# Seventeen Residues Apart: no, let's start with the surface# Replacing Residues in a Nanobody Against Fluorescence Recovery Protein

Our target is fluorescence recovery protein (RFP) from Pseudomonadota, possibly one domain of it. Our binder is a nanobody, a single antibody domain that reaches its target through three loops, CDR1 to CDR3. The structures and binding effects described here are plausible, but they are computed, and nothing has been measured.

Target sequence: MHDLKWSAAEKKLAHHVFEAALTTELAEIMADFKARAAAITQPQEIWPLQEYLARKQREIDRKYDYRYSQLLFVFGQLIREERVQEAQLAGLSEEKLGYIRRSASL

Starting nanobody: EVQLVESGGGLVQPGGSLRLSCAASGFTSEYYSMAWFRQAPGKEREGVSGINSGGGSTYYADSVKGRFTISSDNAKNTVYLQMNSLRPEDTAVYYCARGLFSGRYVLDEESYDYWGKGTLVTVSS

This is the structural model for those sequences.
């Protein structure tokens, strides 16, 4: 949680990288849901699928936090998960990249 | 250019209802959060209700739960706040806000880059 200043260019870059990661993760959830749905054979198997989706929604809501005070930690987590590469964030200041690297190594 | 335009404010008696609308234009993000904030005279602006696109999750301030309902019409790029059982303490300027997806933090002002000019709601006898 930092009071670092974000330039307009840095905000635009962060916006793009964040949205791309979220788009990809939601597409993965959709693909997994489709595979699970195709695999069930009994009506009662629907309810575990509903629970799976509810869990994923809570996970997404917890992870994707577009507050500038939190973005360095969000990007650190996304790098740990291999959803974002540091190179995609190259337009951020070295101070911000340093915080992101430390966050990613935890 | 991006724009948020609120409408639907007005004067209403206690116990009445109003429906606020916020029309968004010019935005290109596929995944976003939109919320209503309100500010009464002499008070800090506070989150009222918010909605996340993509997942459809909604959040409410405790003071409005059960009385207010947020909804969206994605085809019209419009978010609505249905306000029922209005009370004098609901009197405020209501602002629409939009930012990138902020998940469970949708009621935090820091989540939002773009703000409408506000619409006045007055609840009075």
């Amino acid at each position: 949680m930092h009071d670092l200043k974000w330039s307009a260019a840095e905000k635009k870059l962060a916006h793009h990288v964040f949205e791309a990661a979220l788009t990809t993760e939601l597409a993965e959830i959709m693909a997994d849901f489709k595979a699970r749905a195709a695999a069930i054979t009994q009506p009662q198997e629907i309810w575990p699928l509903q629970e799976y989706l509810a869990r994923k929604q809570r996970e997404i809501d917890r992870k994707y936090d577009y507050r500038y005070s939190q973005l360095l930690f969000v990007f650190g987590q996304l790098i740990r998960e291999e959803r974002v590469q540091e190179a995609q964030l190259a337009g951020l200041s070295e101070e911000k990249l340093g915080y992101i690297r430390r966050s990613a190594s935890l | 250019e991006v724009q948020l335009v609120e409408s639907g404010g007005g004067l209403v008696q206690p116990g009445g209802s109003l429906r606020l609308s916020c029309a968004a234009s010019g935005f290109t993000s596929e995944y976003y959060s939109m919320a209503w904030f309100r500010q009464a005279p002499g008070k800090e602006r506070e989150g009222v209700s918010g909605i996340n696109s993509g997942g459809g999750s909604t959040y409410y301030a405790d003071s409005v739960k059960g009385r207010f309902t947020i909804s969206s019409d994605n085809a019209k790029n419009t978010v609505y706040l249905q306000m029922n059982s209005l009370r004098p303490e609901d009197t405020a300027v209501y602002y629409c806000a939009r930012g990138l997806f902020s998940g469970r933090y949708v009621l935090d002002e820091e989540s939002y880059d773009y703000w409408g000019k506000g619409t006045l709601v007055t609840v009075s006898s």

Both chains are numbered sequentially, so nanobody positions don't follow an antibody scheme.

## The site

The target offers two kinds of surface. One is helical, with greasy residues such as Phe18, Leu22, Leu26 and Ile60 beside the acidic Glu19 and Asp61. The other is a loop, Tyr64 to Arg67, rich in charge and aromatic rings.

In the starting model, the binder's CDR1 residue Tyr31 packs on target Leu22, Thr23 and Leu26. Ser57 and Tyr59 in CDR2 hydrogen-bond to Asp61. CDR3 does most of the work: Leu100 and Phe101 cover greasy surface, while Asp108 forms a salt bridge with Arg67 and Glu110 bonds to Ser69. This design is our first baseline.

## Trial 1: S102D + Y105H

Two CDR3 replacements come together here. In the S102D + Y105H variant, the interaction with the target is predicted to be much weakened. In the baseline, Ser102 only grazes the loop from Asp61 to Tyr66, and Tyr105 packs on Asp65 and Arg67. The variant's model settles on no reliable placement, so its new contacts can't be read. Asp102 would bring negative charge near Asp61 and Asp65, a likely problem, but the pair can't be separated. Both are dropped.

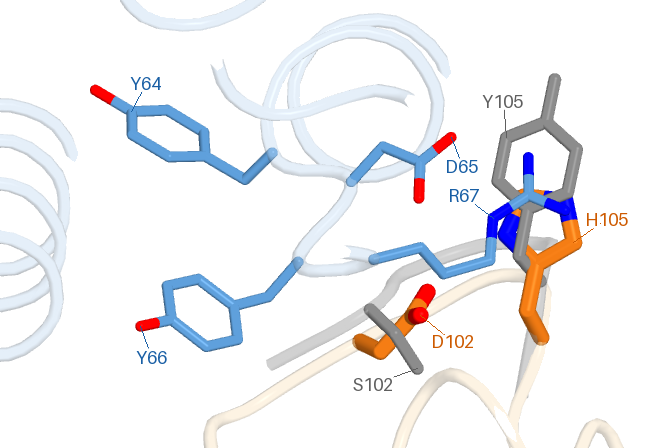
Close-up of S102D and Y105H near target Tyr64, Asp65, Tyr66 and Arg67, with old side chains gray, new ones orange and target residues blue. Throughout, dashed lines are the polar contacts of just the one model drawn; the discussion ignores those that don't recur across predictions.

## Trial 2: E30D

This replacement shortens an acidic side chain in CDR1. Modeling suggests that, upon E30D, the binder roughly retains its affinity for the target. Residue 30 holds target Glu19 through its own backbone, and that hydrogen bond survives. Neighboring Ser29 also gains one to Glu19. The likely reason for so little change is that the side chain isn't what makes the contact. The baseline keeps Glu30.

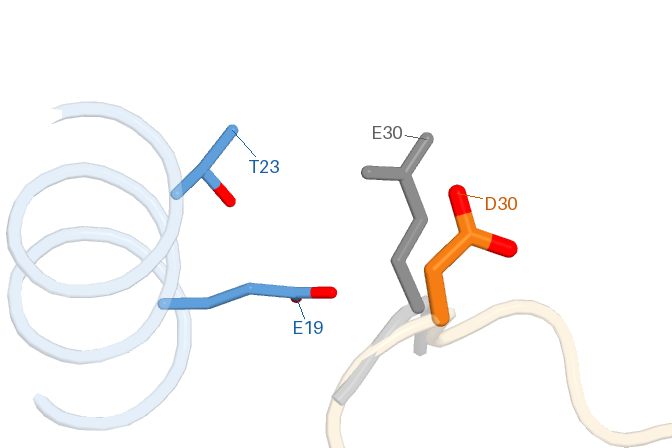
Close-up of E30D, with target Glu19 and Thr23.

## Trial 3: S29Q

Next door in CDR1, a small polar residue becomes a longer one. As long as S29Q is included, the binder is expected to underperform the baseline by a wide margin. Ser29 lies lightly against target His15 and Glu19, and the variant has no trustworthy pose to compare. Glutamine's extra bulk may not fit there, though the contacts can't confirm it. Ser29 stays.

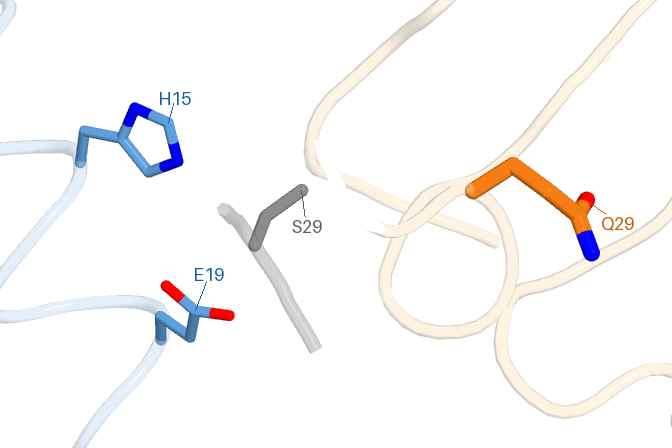
Close-up of S29Q laid onto the earlier design's pose, with target His15 and Glu19.

## Trial 4: G56N

Now to CDR2, where glycine gives way to a polar side chain. The G56N variant is predicted to keep about the affinity of the baseline. Gly56 has only a glancing contact with target Gln57, and Asn56 has no lasting contact at all. With so little at stake on either side, a small effect is unsurprising. Gly56 remains in the baseline.

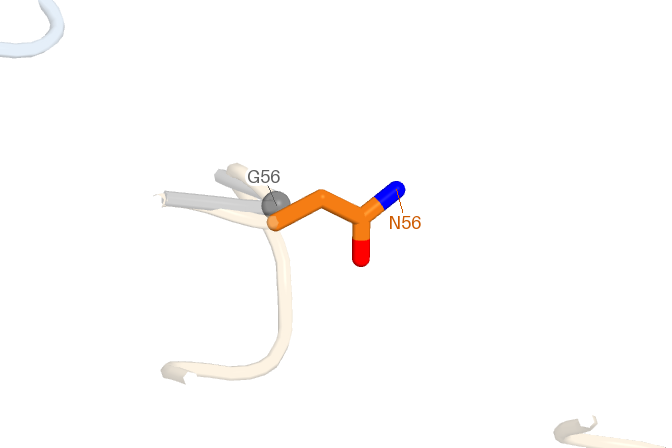
Close-up of G56N, where no target residue is close enough to be drawn.

## Trial 5: F101W

In CDR3, one aromatic residue replaces another. The interaction made by the F101W variant is predicted to lose strength against the baseline. Phe101 packs on target Leu22, Ile60, Asp61 and Tyr64, and pairs backbone to backbone with Tyr66. Trp101 keeps only Leu22 and Ile60. The larger ring probably doesn't fit the same space, so greater size brings less contact. Phe101 stays for now.

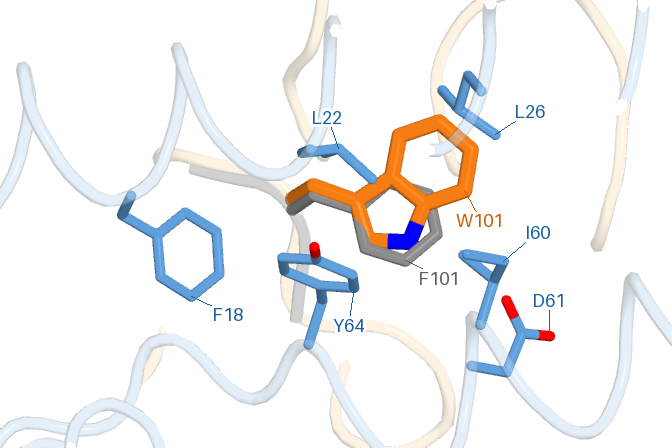
Close-up of F101W, with target Phe18, Leu22, Leu26, Ile60, Asp61 and Tyr64.

## Trial 6: G55Y + S102L

This pair spans CDR2 and CDR3. Relative to the baseline, G55Y + S102L seems, in the model, to disfavor complex formation with the target. Gly55 starts without a steady contact, whereas Tyr55 packs on Gln57 and Asp61 and hydrogen-bonds to Asp61. Leu102 packs on Tyr66, and Ser111 picks up Arg67 as Glu110 loses its packing there. The added contacts don't explain the decline, and the trial can't say which replacement is responsible. Neither is kept.

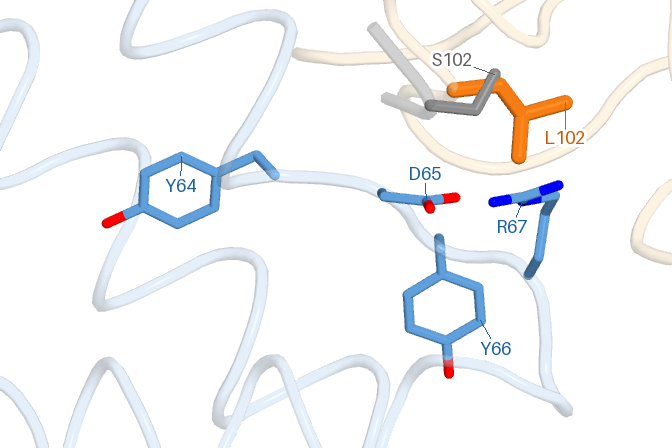
Close-up of S102L, with target Tyr64, Asp65, Tyr66 and Arg67.

## Trial 7: G55W

Position 55 returns, this time alone and with tryptophan. In the G55W variant, the interaction with the target is predicted to be strengthened. Where glycine offers no side chain, Trp55 packs on target Leu26, Gln57 and Ile60 and hydrogen-bonds to Asp61. A plausible reason is that its broad ring covers greasy surface while its polar NH group suits the acidic neighbor. G55W joins the baseline.

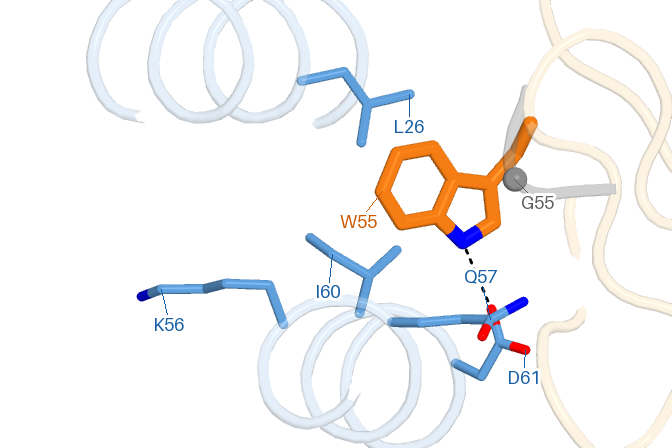
Close-up of G55W, with target Leu26, Lys56, Gln57, Ile60 and Asp61.

## Trial 8: W55M

The new tryptophan is itself replaced, by a flexible greasy residue. Modeling suggests that, upon W55M, the binder loses affinity for the target. Met55 still packs on Leu26, Gln57 and Ile60, but the hydrogen bond to Asp61 is gone, with a backbone bond to Gln57 in its place. Methionine has neither an aromatic ring nor an NH group in its side chain, which probably accounts for the loss. Trp55 stays.

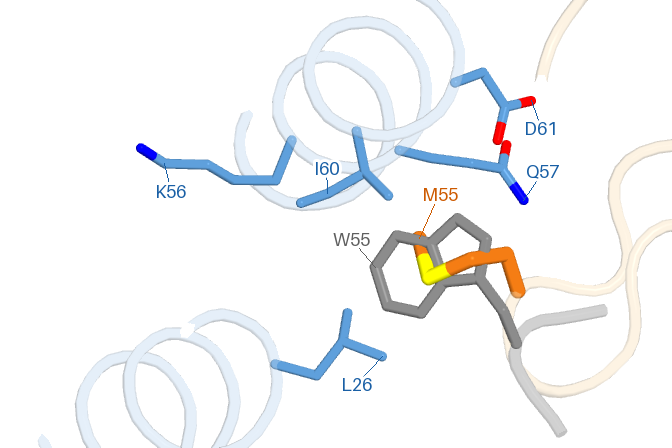
Close-up of W55M, with target Leu26, Lys56, Gln57, Ile60 and Asp61.

## Trial 9: S111V

Late in CDR3, a small polar residue becomes a small greasy one. As long as S111V is included, the binder is expected to underperform the baseline. Ser111 skims target Tyr66 and Arg67; Val111 packs more firmly on Arg67. Elsewhere, though, Trp55 loses its hydrogen bond to Asp61, and Gly103 loses its backbone pairing with Tyr64. Valine also can't hydrogen-bond through its side chain, a likely drawback in this polar patch. Ser111 stays.

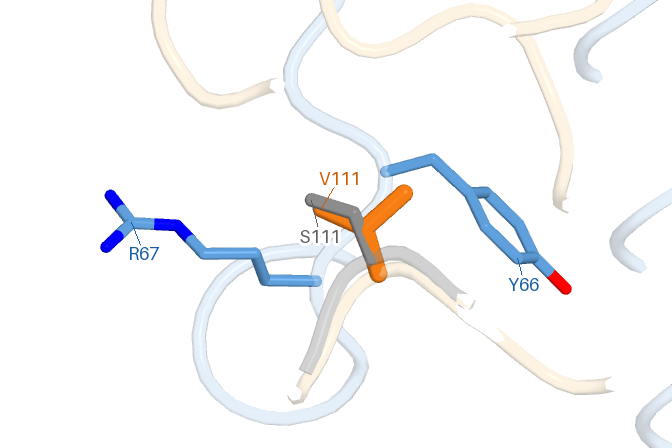
Close-up of S111V, with target Tyr66 and Arg67.

## Trial 10: Y59N

In CDR2, a large aromatic residue is cut down to a small polar one. The Y59N variant is predicted to lose affinity for the target. Tyr59 packs on Asp61 and hydrogen-bonds to it; Asn59 has no steady contact. Ser57 lets go of Asp61 too, although Asp113 gains a hydrogen bond to His15. The shorter side chain probably can't reach. Tyr59 is retained.

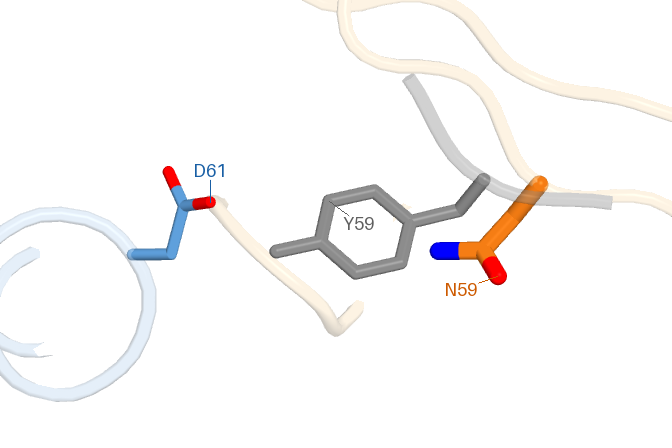
Close-up of Y59N, with target Asp61.

## Trial 11: S102R

Position 102 comes back on its own, now with a long, positively charged side chain. The interaction made by the S102R variant is predicted to gain strength over the baseline. Ser102 only brushes the loop, while Arg102 packs on Asp65 and hydrogen-bonds to the backbone of Tyr66. Ser111 also gains contacts with Tyr68, though Gly103 loses its pairing with Tyr64. Positive charge beside acidic Asp65 is a likely advantage. S102R is carried forward with G55W.

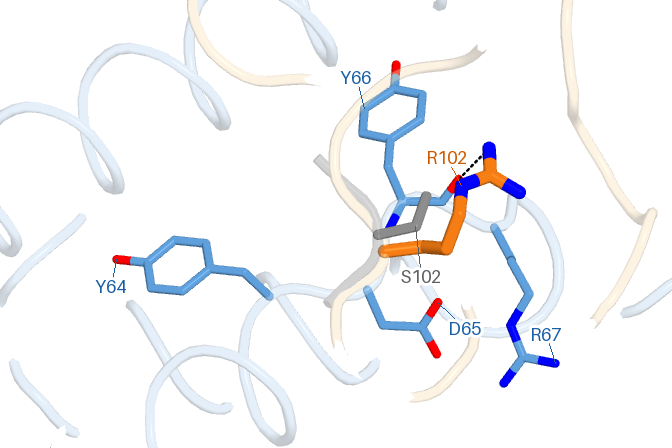
Close-up of S102R, with target Tyr64, Asp65, Tyr66 and Arg67.

## Trial 12: D108P

Here a charged CDR3 residue becomes a rigid, uncharged one. Relative to the baseline, D108P seems, in the model, to disfavor complex formation with the target strongly. Asp108 packs on Arg67 and forms a salt bridge with it. The proline variant yields no dependable pose, but proline carries no charge, so that salt bridge can't form. This is probably part of the cost. Asp108 stays.

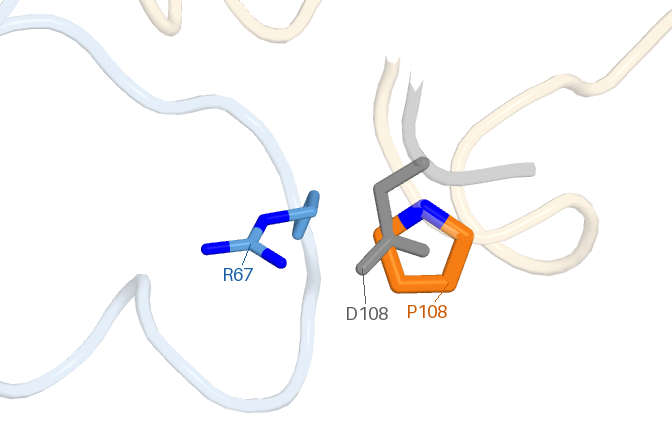
Close-up of D108P laid onto the earlier design's pose, with target Arg67.

## Trial 13: R104K

One positive residue replaces another in CDR3. In the R104K variant, the interaction with the target is predicted to be largely preserved. Arg104 pairs with Asp61 through the backbone and packs on Asp61 and Arg62. Lys104 keeps the backbone pairing and the Arg62 contact, losing only the packing on Asp61. Similar charge and a shared backbone bond probably explain the small effect. The baseline keeps Arg104.

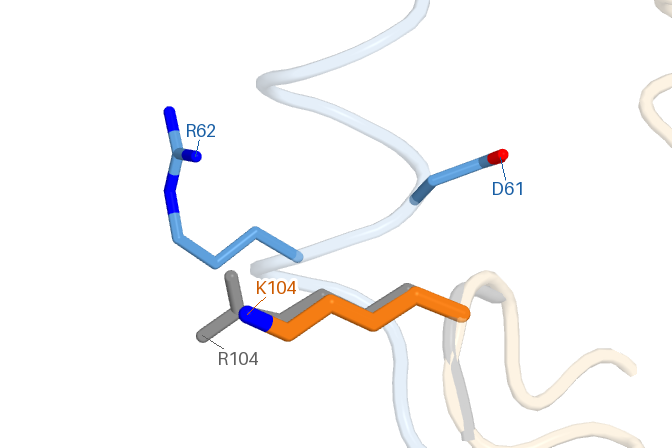
Close-up of R104K, with target Asp61 and Arg62.

## Trial 14: Y31W

Back in CDR1, tyrosine gives way to a larger aromatic. Modeling suggests that, upon Y31W, the binder roughly retains its affinity for the target. Tyr31 packs on Leu22, Thr23 and Leu26. Trp31 still covers both leucines, hydrogen-bonds to Thr23 and adds a backbone bond to Glu19. Either aromatic ring seems to suit this greasy patch. Tyr31 remains.

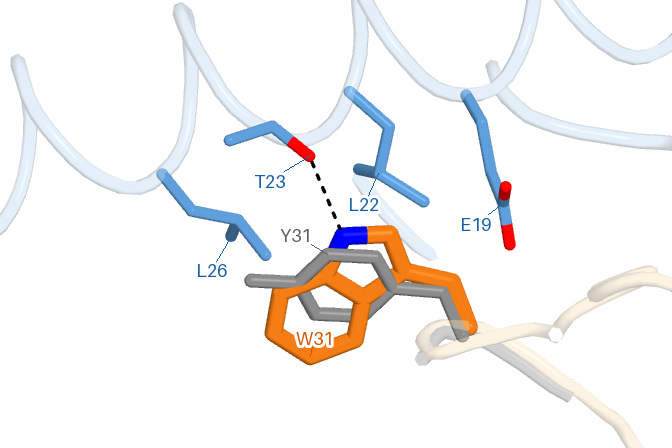
Close-up of Y31W, with target Glu19, Leu22, Thr23 and Leu26.

## Trial 15: G54L + F101L

Two leucines arrive together, one in CDR2 and one in CDR3. As long as G54L + F101L is included, the binder is expected to outbind the baseline. Gly54 has no steady contact, while Leu54 packs on Leu26. Leu101 gives up Ile60, Asp61 and Tyr64 but keeps Leu22 and the backbone pairing with Tyr66. Nearby, Leu100 gains Phe18 and Glu19. More greasy cover on the helix may help, but the pair can't be split. Both leucines join G55W and S102R in the baseline.

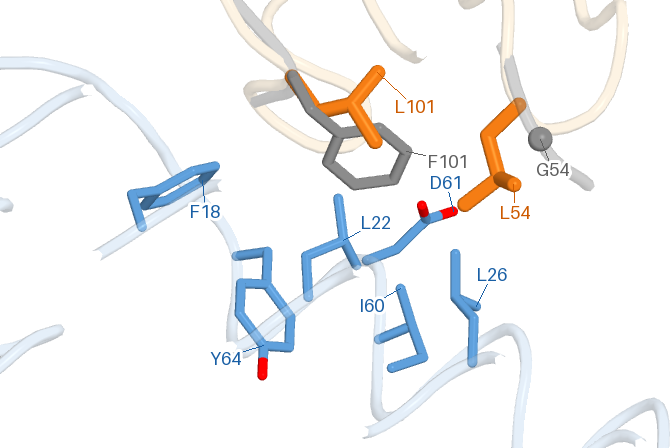
Close-up of F101L and G54L, with target Phe18, Leu22, Leu26, Ile60, Asp61 and Tyr64.

## Trial 16: Y31D

Position 31 is revisited, with an acidic residue replacing the aromatic one. The Y31D variant is predicted to lose a large amount of affinity for the target. Tyr31 packs on Leu22 and Leu26; Asp31 drops both and puts its negative charge near that of Glu19. Lost greasy contact and charge repulsion are the likely causes. Tyr31 stays.

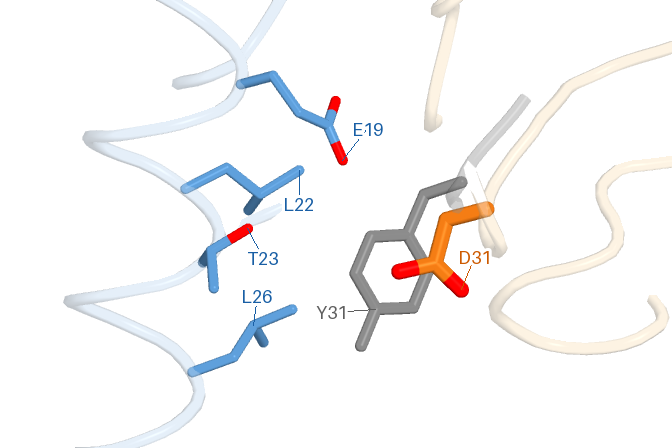
Close-up of Y31D, with target Glu19, Leu22, Thr23 and Leu26.

## Trial 17: S57K

In CDR2, a small residue becomes a long, positively charged one. The interaction made by the S57K variant is predicted to keep roughly the strength of the baseline. By now Ser57 merely skims Gln57 of the target, and Lys57 makes no steady contact. Little is lost and little gained, which fits the small effect. Ser57 stays.

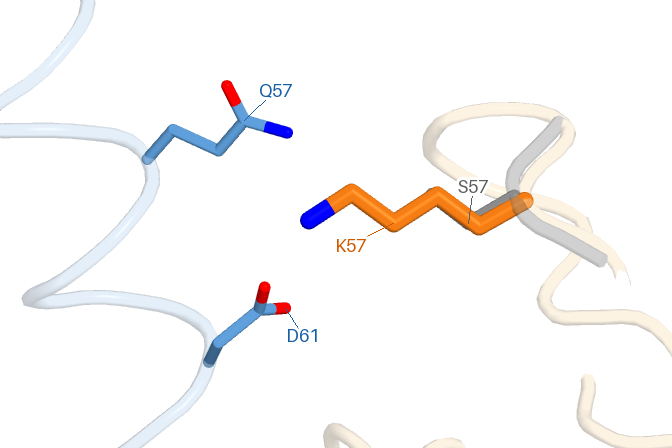
Close-up of S57K, with target Gln57 and Asp61.

## The final design

The best design overall is the one reached with G54L + F101L, which also carries G55W and S102R. It is predicted to bind far better than the starting nanobody.

Final nanobody: EVQLVESGGGLVQPGGSLRLSCAASGFTSEYYSMAWFRQAPGKEREGVSGINSLWGSTYYADSVKGRFTISSDNAKNTVYLQMNSLRPEDTAVYYCARGLLRGRYVLDEESYDYWGKGTLVTVSS

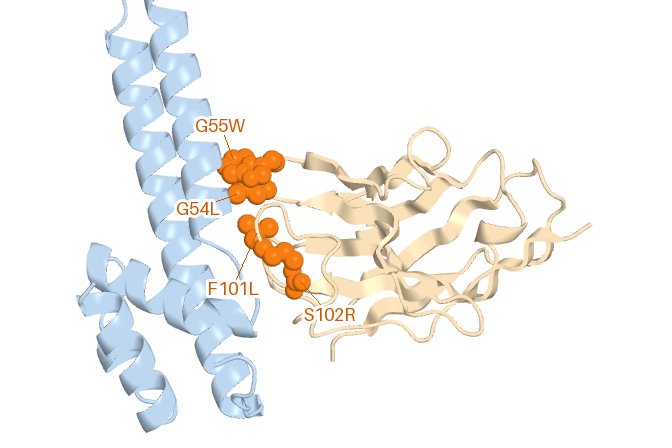
The whole final complex, with the target pale blue, the binder pale orange and the side chains that differ from the start shown as orange spheres.

## What this target wants from a binder

On the helical face, the predictions favor greasy and aromatic cover. Position 31 wants an aromatic ring over Leu22 and Leu26: tyrosine and tryptophan score alike, and aspartate is a poor choice. Position 55 favors tryptophan, which combines ring packing with a hydrogen bond to Asp61; methionine falls short, and tyrosine was seen only alongside S102L. At position 101, tryptophan does worse than phenylalanine. Leucine there looks promising, but only in company with Leu54. Tyr59 is worth keeping over asparagine.

On the loop, the predictions favor matched charge. Arginine suits position 102, near Asp65, and Asp108 should stay to face Arg67. Ser111 is preferred to valine. Glu110 and Asp113 also make polar contacts in the final model, with Ser69 and with Lys11 and His15, but neither was varied.

Some positions leave room to move: 30, 56, 57 and 104 each accept the one replacement tried. Position 29 does not, at least for glutamine. Above all, the predictions advise against negative charge near Glu19, and against judging a replacement by its number of contacts alone.